# Nanobody replacements against an Amycolatopsis DUF6292 protein

Target, a DUF6292 domain-containing protein from Amycolatopsis: MSILIDFGRDTEFSFERRLRDYVGVVARAVGVGLESCTLDTGTPAAAYIALDWRLSRFPEHDLALVWDEVHGWAAAIEDAGGPAVLTYLGGDVLPEARAVVRFLAAVRAGDLDAGTLEAPVLREAGDHEQLLAMVPAVG

Starting nanobody, numbered sequentially along the chain: EVQLVESGGGLVQAGGSLRLSCAASGSTSSAVGMGWYRQAPGKQRVVVASILVIGVTYYSNSVKGRFTISRDNAKNTVYLQMNSLKPEDTAVYYCWLWDRKGTDYWGQGTQVTVSS

Co-folded model of the target and the binder:
């Protein structure tokens, strides 16, 4: 059920709500809620999902999913200077949540070839209406 | 295939220092990280320190501030400088390499014994 604010909202509020809804779908699919998420609706837009678990190979660094509108999703470990990316998913900048789930499962198993070390450039930052049009339709 | 050869272990008095070395050979270009695990008698093998190719280091709480991991770019060699050694650091120390396909490679181990 959509939360409420109906009509008459400006486009910046609508973008924030829609990005949050998408990030929330991904967060639930990977087992956490919006309380674990941070969004930045600037340019470039970005999101961060804190995860509750760690790689066995790096047991004192929490794992996170990071996203931005240029590079898409990536798996990262938290470090003193911010998240350090291990691997980028690639493909669509706004993939279906199930693709992120499969990617994260591979990363958790230690398979970083599920993505790439180099950050892909999937689009130019800006034009957030075009970006929202890329959000997957849920059947 | 990757082969790992450790050296530098031995017997040292408490408060002393040792430097472990691990040379990696073979298909090392896909390495994600290298590091050291240790196994004390009757205990499970546990991570001590590691270093990722992307530059992030990790130290277990029991060695933080006393041990330093470093890597020689030219020689595919990782080092563990162990200072202020304690009897509880006594263990077999294993070099470890993790590659992007999720494969873990292990050395044969080198004994470190810290006498009180």
């Amino acid at each position: 059920m959509s939360i409420l604010i109906d009509f008459g909202r400006d486009t910046e509020f609508s973008f924030e709500r829609r990005l949050r809804d998408y990030v929330g779908v991904v967060a639930r699919a990977v087992g956490v809620g919006l309380e674990s998420c941070t969004l930045d609706t600037g340019t470039p837009a970005a999101a961060y999902i804190a995860l509750d678990w760690r790689l066995s190979r790096f047991p004192e660094h929490d794992l996170a999913l990071v996203w931005d509108e240029v590079h898409g999703w990536a798996a990262a470990i938290e470090d003193a200077g911010g998240p350090a990316v291990l691997t980028y998913l690639g493909g669509d900048v706004l993939p279906e949540a199930r693709a992120v789930v499969r990617f994260l499962a591979a990363v958790r198993a230690g398979d970083l070839d599920a993505g790439t070390l180099e950050a892909p450039v999937l689009r130019e930052a800006g034009d957030h209406e075009q970006l929202l049009a890329m959000v997957p339709a849920v059947g | 295939e990757v082969q790992l050869v450790e050296s530098g272990g031995g017997l040292v008095q408490a408060g002393g220092s040792l430097r472990l070395s691990c040379a990696a050979s073979g298909s090392t270009s896909s390495a994600v990280g290298m590091g050291w695990y240790r196994q004390a008698p009757g205990k499970q093998r546990v991570v001590v320190a590691s270093i990722l190719v992307i530059g992030v280091t990790y130290y277990s709480n029991s060695v933080k501030g006393r041990f330093t991991i470093s890597r020689d770019n030219a020689k595919n060699t990782v080092y563990l400088q162990m200072n202020s050694l304690k009897p509880e650091d006594t263990a077999v120390y294993y070099c470890w390499l993790w590659d992007r396909k999720g494969t873990d490679y292990w050395g044969q181990g080198t004994q470190v014994t810290v006498s009180s």

All structures and binding outcomes here were predicted, and none was measured.

## 1. W98L and D99H

Against the starting parent, the W98L/D99H mutant was predicted to bind far worse. In the binder's CDR3, W98 had rested against target R57, G110 and L112 and hydrogen-bonded to the G110 backbone, while binder D99 had only grazed G110. The mutant could not be placed reliably. Losing the broad indole ring was a plausible cause, but the two replacements were not tested separately.

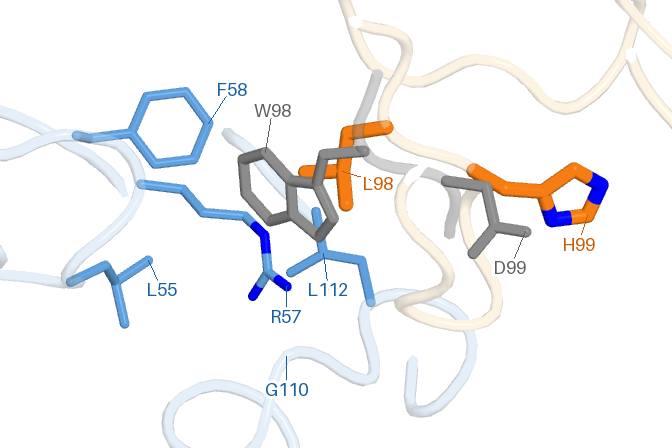
W98L and D99H near target L55, R57, F58, G110 and L112, with old side chains gray, new ones orange and target residues blue. Throughout, dashed lines are the polar contacts of just the one model drawn; some don't hold up in repeat predictions, and the text doesn't count them.

## 2. D104N

D104N was evaluated for binding, and the prediction was strongly unfavorable. D104 in CDR3 had formed a salt bridge with target R57, and no dependable pose emerged for the mutant. Asparagine has nearly the same shape as aspartate, which suggested that the negative charge mattered.

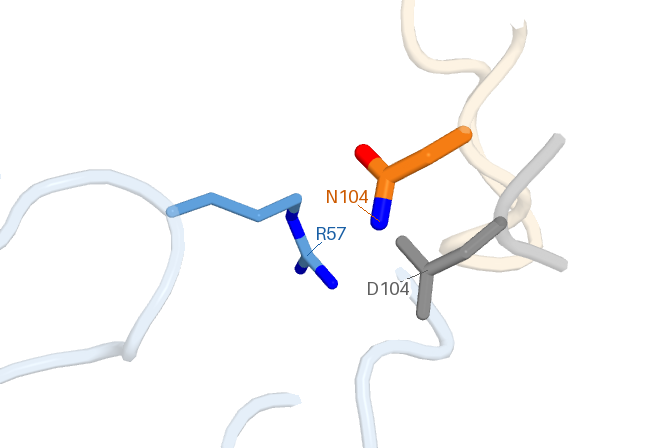
D104N beside target R57.

## 3. R100K

The R100K mutant was predicted to bind worse. R100 in CDR3 had made a salt bridge with target D113, lain against L112, and hydrogen-bonded to T87 and the backbones of L112, D113 and G115. Lysine kept the charge, yet the binding position became uncertain. Its single amine probably could not sustain the network of arginine's branched guanidinium group.

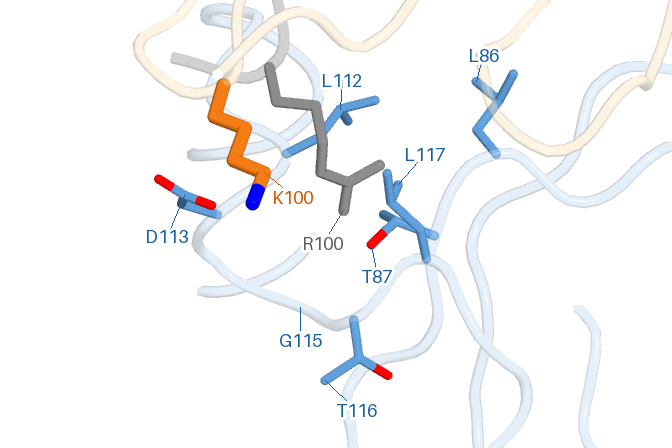
R100K among target T87, L112, D113 and G115.

## 4. L52R and G102L

The sequence containing L52R and G102L bound much more loosely in the prediction. L52 in CDR2 had leaned on target F58, and the backbone of G102 in CDR3 had hydrogen-bonded to target R57 and G110. The mutant had no convincing pose. Charge at a hydrophobic contact, bulk at a close backbone approach, or both could have been responsible.

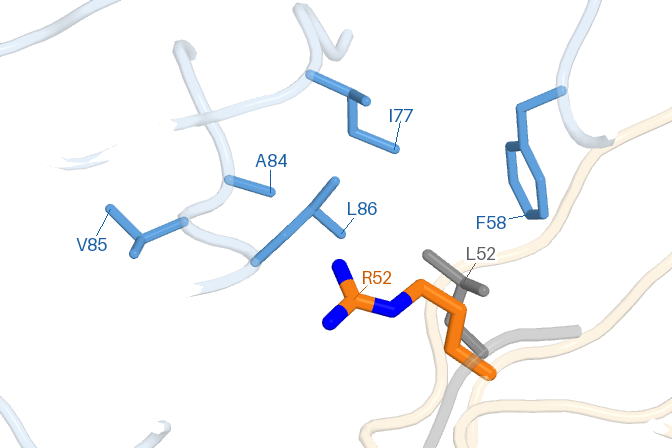
L52R laid onto the parent's pose, near target F58, I77 and L86.

## 5. S50A and D104V

With S50A and D104V, the modelled complex seemed far more loosely bound. Binder S50 in CDR2 had touched target F58, and binder D104 had paired with target R57. The new contacts could not be established. Given the D104N result, losing the charge may have been enough, leaving the effect of S50A unknown.

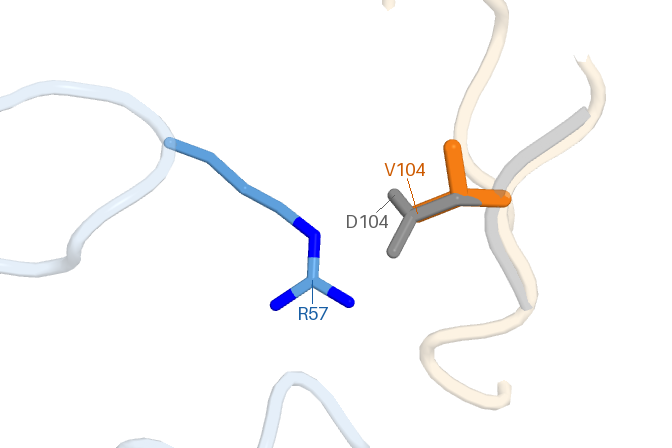
D104V laid onto the parent's pose, beside target R57.

## 6. L52D

Relative to the parent, L52D was computed to bind far worse. Binder L52 had offered target F58 a hydrophobic partner, and the mutant found no reliable placement. A carboxylate is costly to remove from water and probably suited that aromatic surface poorly. The starting design remained the parent.

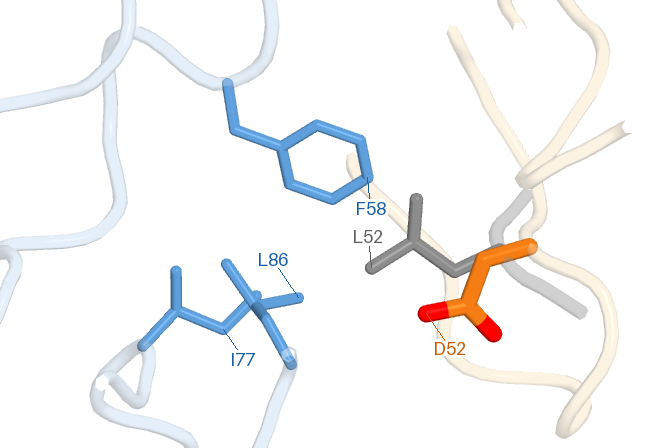
L52D laid onto the parent's pose, near target F58, I77 and L86.

## 7. Y58A

Y58A was assessed next, and the predicted effect on binding was strongly favorable. Binder Y58 in CDR2 had lain across target F58, P59 and E60, and alanine kept the first two contacts. Binder S50 gained a hydrogen bond to the target R57 backbone, and framework residue N61 met target E60. Removing the bulky ring may have let the neighboring surfaces settle together. Y58A was carried forward.

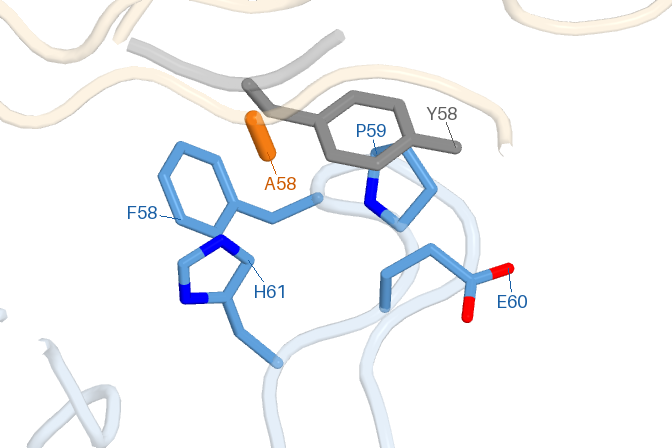
Binder Y58A facing target F58, P59, E60 and H61.

## 8. A31M and V32A

The A31M/V32A mutant was expected to bind better. In CDR1, position 31 had no persistent target contact before or after, while shortening V32 left only a glancing touch on target L112. These contacts did not explain the gain, and neither replacement could be credited alone. Both entered the parent.

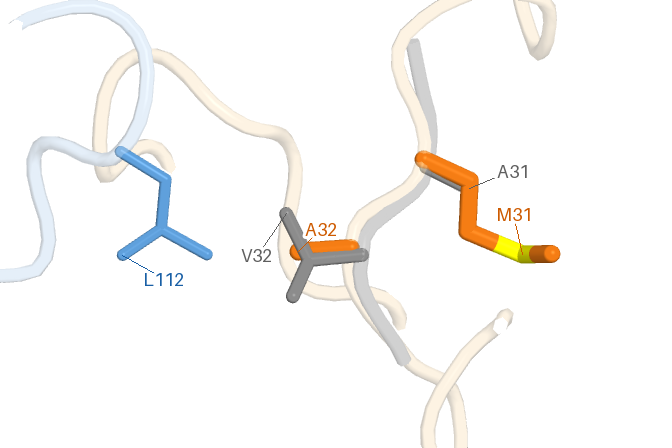
V32A and A31M, with target L112.

## 9. G33A

The sequence containing G33A was modelled as binding more tightly. This CDR1 position made no lasting target contact with either residue, but the interface shifted. Binder V53, V56 and W98 gained contacts with target L117, A84 and F58, respectively. Binder S50 lost its hold on target R57 and F58, and binder I54 left target A84. Alanine restricts the backbone more than glycine, so it may have acted through loop shape. G33A was kept.

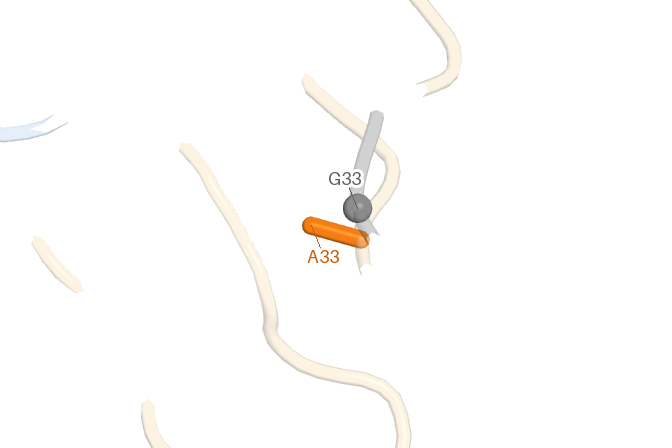
G33A, with no target residue close enough to be drawn.

## 10. A58S

Compared with the updated parent, A58S was predicted to bind worse. Serine retained the contact with target F58 and added hydrogen bonds to target H61 and the E60 backbone. Binder S50 recovered its contacts, and binder L52 reached target I77. However, binder V53 and V56 parted from target L117 and A84, and binder N61 lost a hydrogen bond to target E60. The new bonds apparently did not repay those losses and the cost of burying a hydroxyl. Alanine stayed.

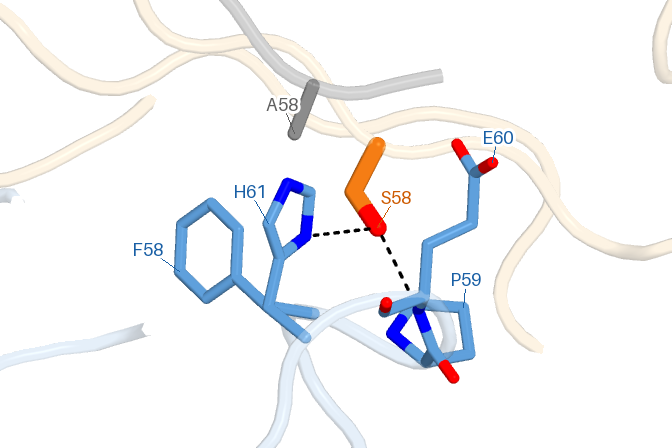
Binder A58S facing target F58, P59, E60 and H61.

## 11. V53D

V53D was evaluated, and the computed binding call was unfavorable. V53 in CDR2 had nestled against target L117, which aspartate scarcely reached. A charged group was probably a poor partner for the leucine's hydrocarbon side chain, and valine was retained.

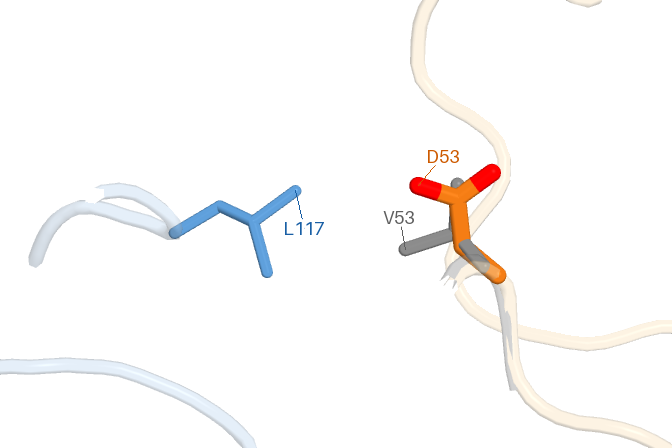
V53D beside target L117.

## 12. R100H and G102R

The R100H/G102R mutant was predicted to bind far worse. Binder R100 had engaged target L86, T87, L112, D113 and L117, while binder G102 had shared a backbone hydrogen bond with target G110. No trustworthy pose remained. Histidine is shorter than arginine and mostly uncharged, and arginine at 102 may have crowded the backbone pairing, but their effects could not be separated.

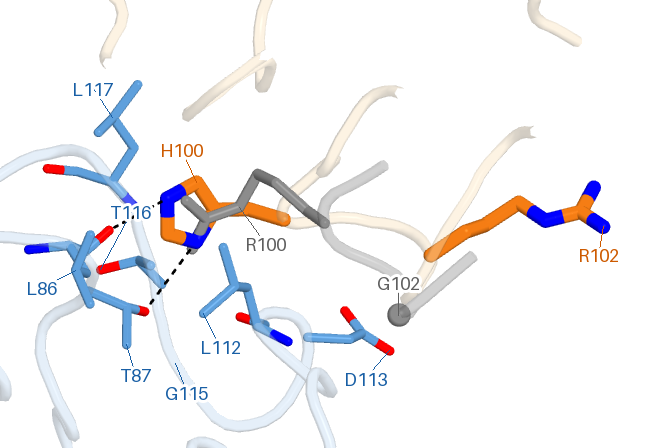
R100H and G102R, with target T87, L112, D113 and L117.

## 13. S50N

With S50N, the predicted complex seemed about as tightly bound. Binder S50 had only brushed target F58, whereas asparagine sat against it and hydrogen-bonded to the target R57 backbone. Framework V47 also gained contact with R57. The added contacts brought no clear benefit, perhaps because dehydrating the amide offset them. The parent kept serine.

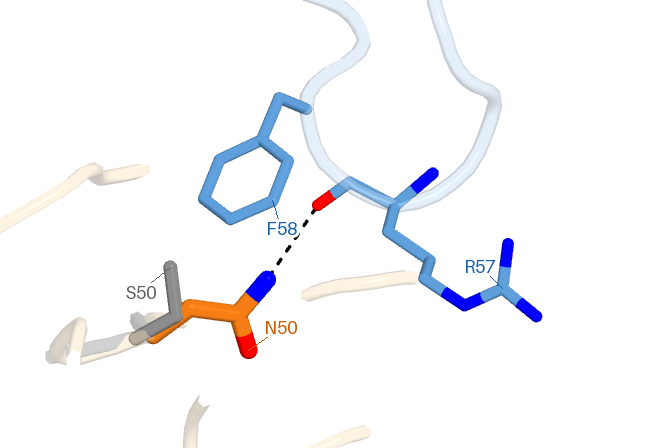
S50N beside target R57 and F58.

## 14. R100L

The sequence containing R100L was computed to bind much more loosely. Leucine could supply neither arginine's salt bridge to target D113 nor its side-chain hydrogen bonds, and the mutant's pose was unresolved. Hydrophobicity alone appeared insufficient here, despite the nearby target L112 and L117.

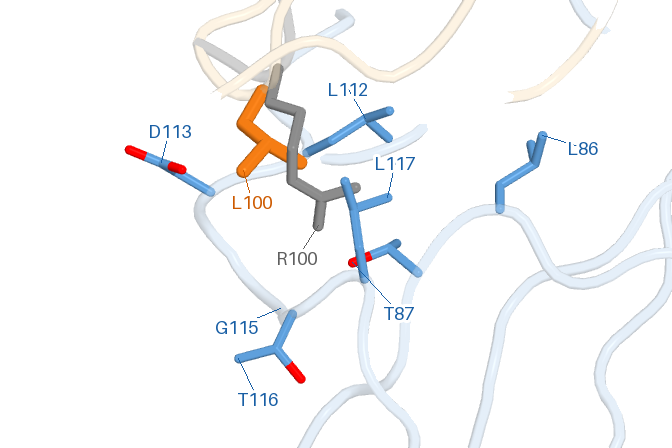
R100L among target T87, L112, D113 and L117.

## 15. W98Q and R100Y

With W98Q and R100Y, the modelled complex seemed far more loosely bound. Binder W98 had spanned target R57, F58, G110 and L112, next to the polar network of binder R100. Glutamine removed the aromatic surface at 98, tyrosine removed the charge at 100, and the binder could no longer be placed with confidence. Either loss might have sufficed. The parent was unchanged.

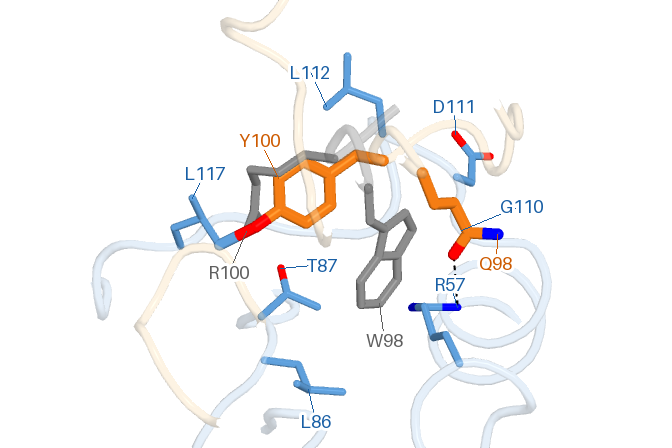
R100Y and W98Q near target R57, T87, G110 and L112.

## The best design and what the target favored

The best design carried A31M, V32A, G33A and Y58A. It had a confidently modelled interface and was predicted to bind far better than the start.

Final sequence: EVQLVESGGGLVQAGGSLRLSCAASGSTSSMAAMGWYRQAPGKQRVVVASILVIGVTAYSNSVKGRFTISRDNAKNTVYLQMNSLKPEDTAVYYCWLWDRKGTDYWGQGTQVTVSS

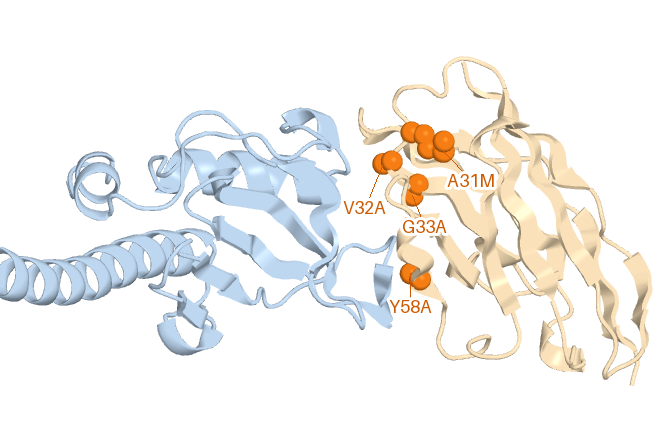
The whole final complex, with the target pale blue, the binder pale orange and side chains differing from the start as orange spheres.

The predictions favored keeping the CDR3 core: arginine at 100 for target D113, T87 and the neighboring backbone, and a negative charge at 104 for target R57. They also supported tryptophan at 98 and glycine at 102 against target G110, although those were only replaced in double mutants.

In CDR2, they favored hydrophobic side chains at 52, facing target F58 and L86, and at 53, facing target L117. Small, nonpolar alanine at binder position 58 outperformed both tyrosine and serine, while position 50 accepted serine or asparagine. In CDR1, A33 and the M31/A32 pair were preferred despite little direct contact.

The predictions argued against putting charge on the hydrophobic contacts, neutralizing binder D104, or replacing binder R100, even with lysine. Extra hydrogen bonds at binder positions 50 and 58 were not enough to improve predicted binding.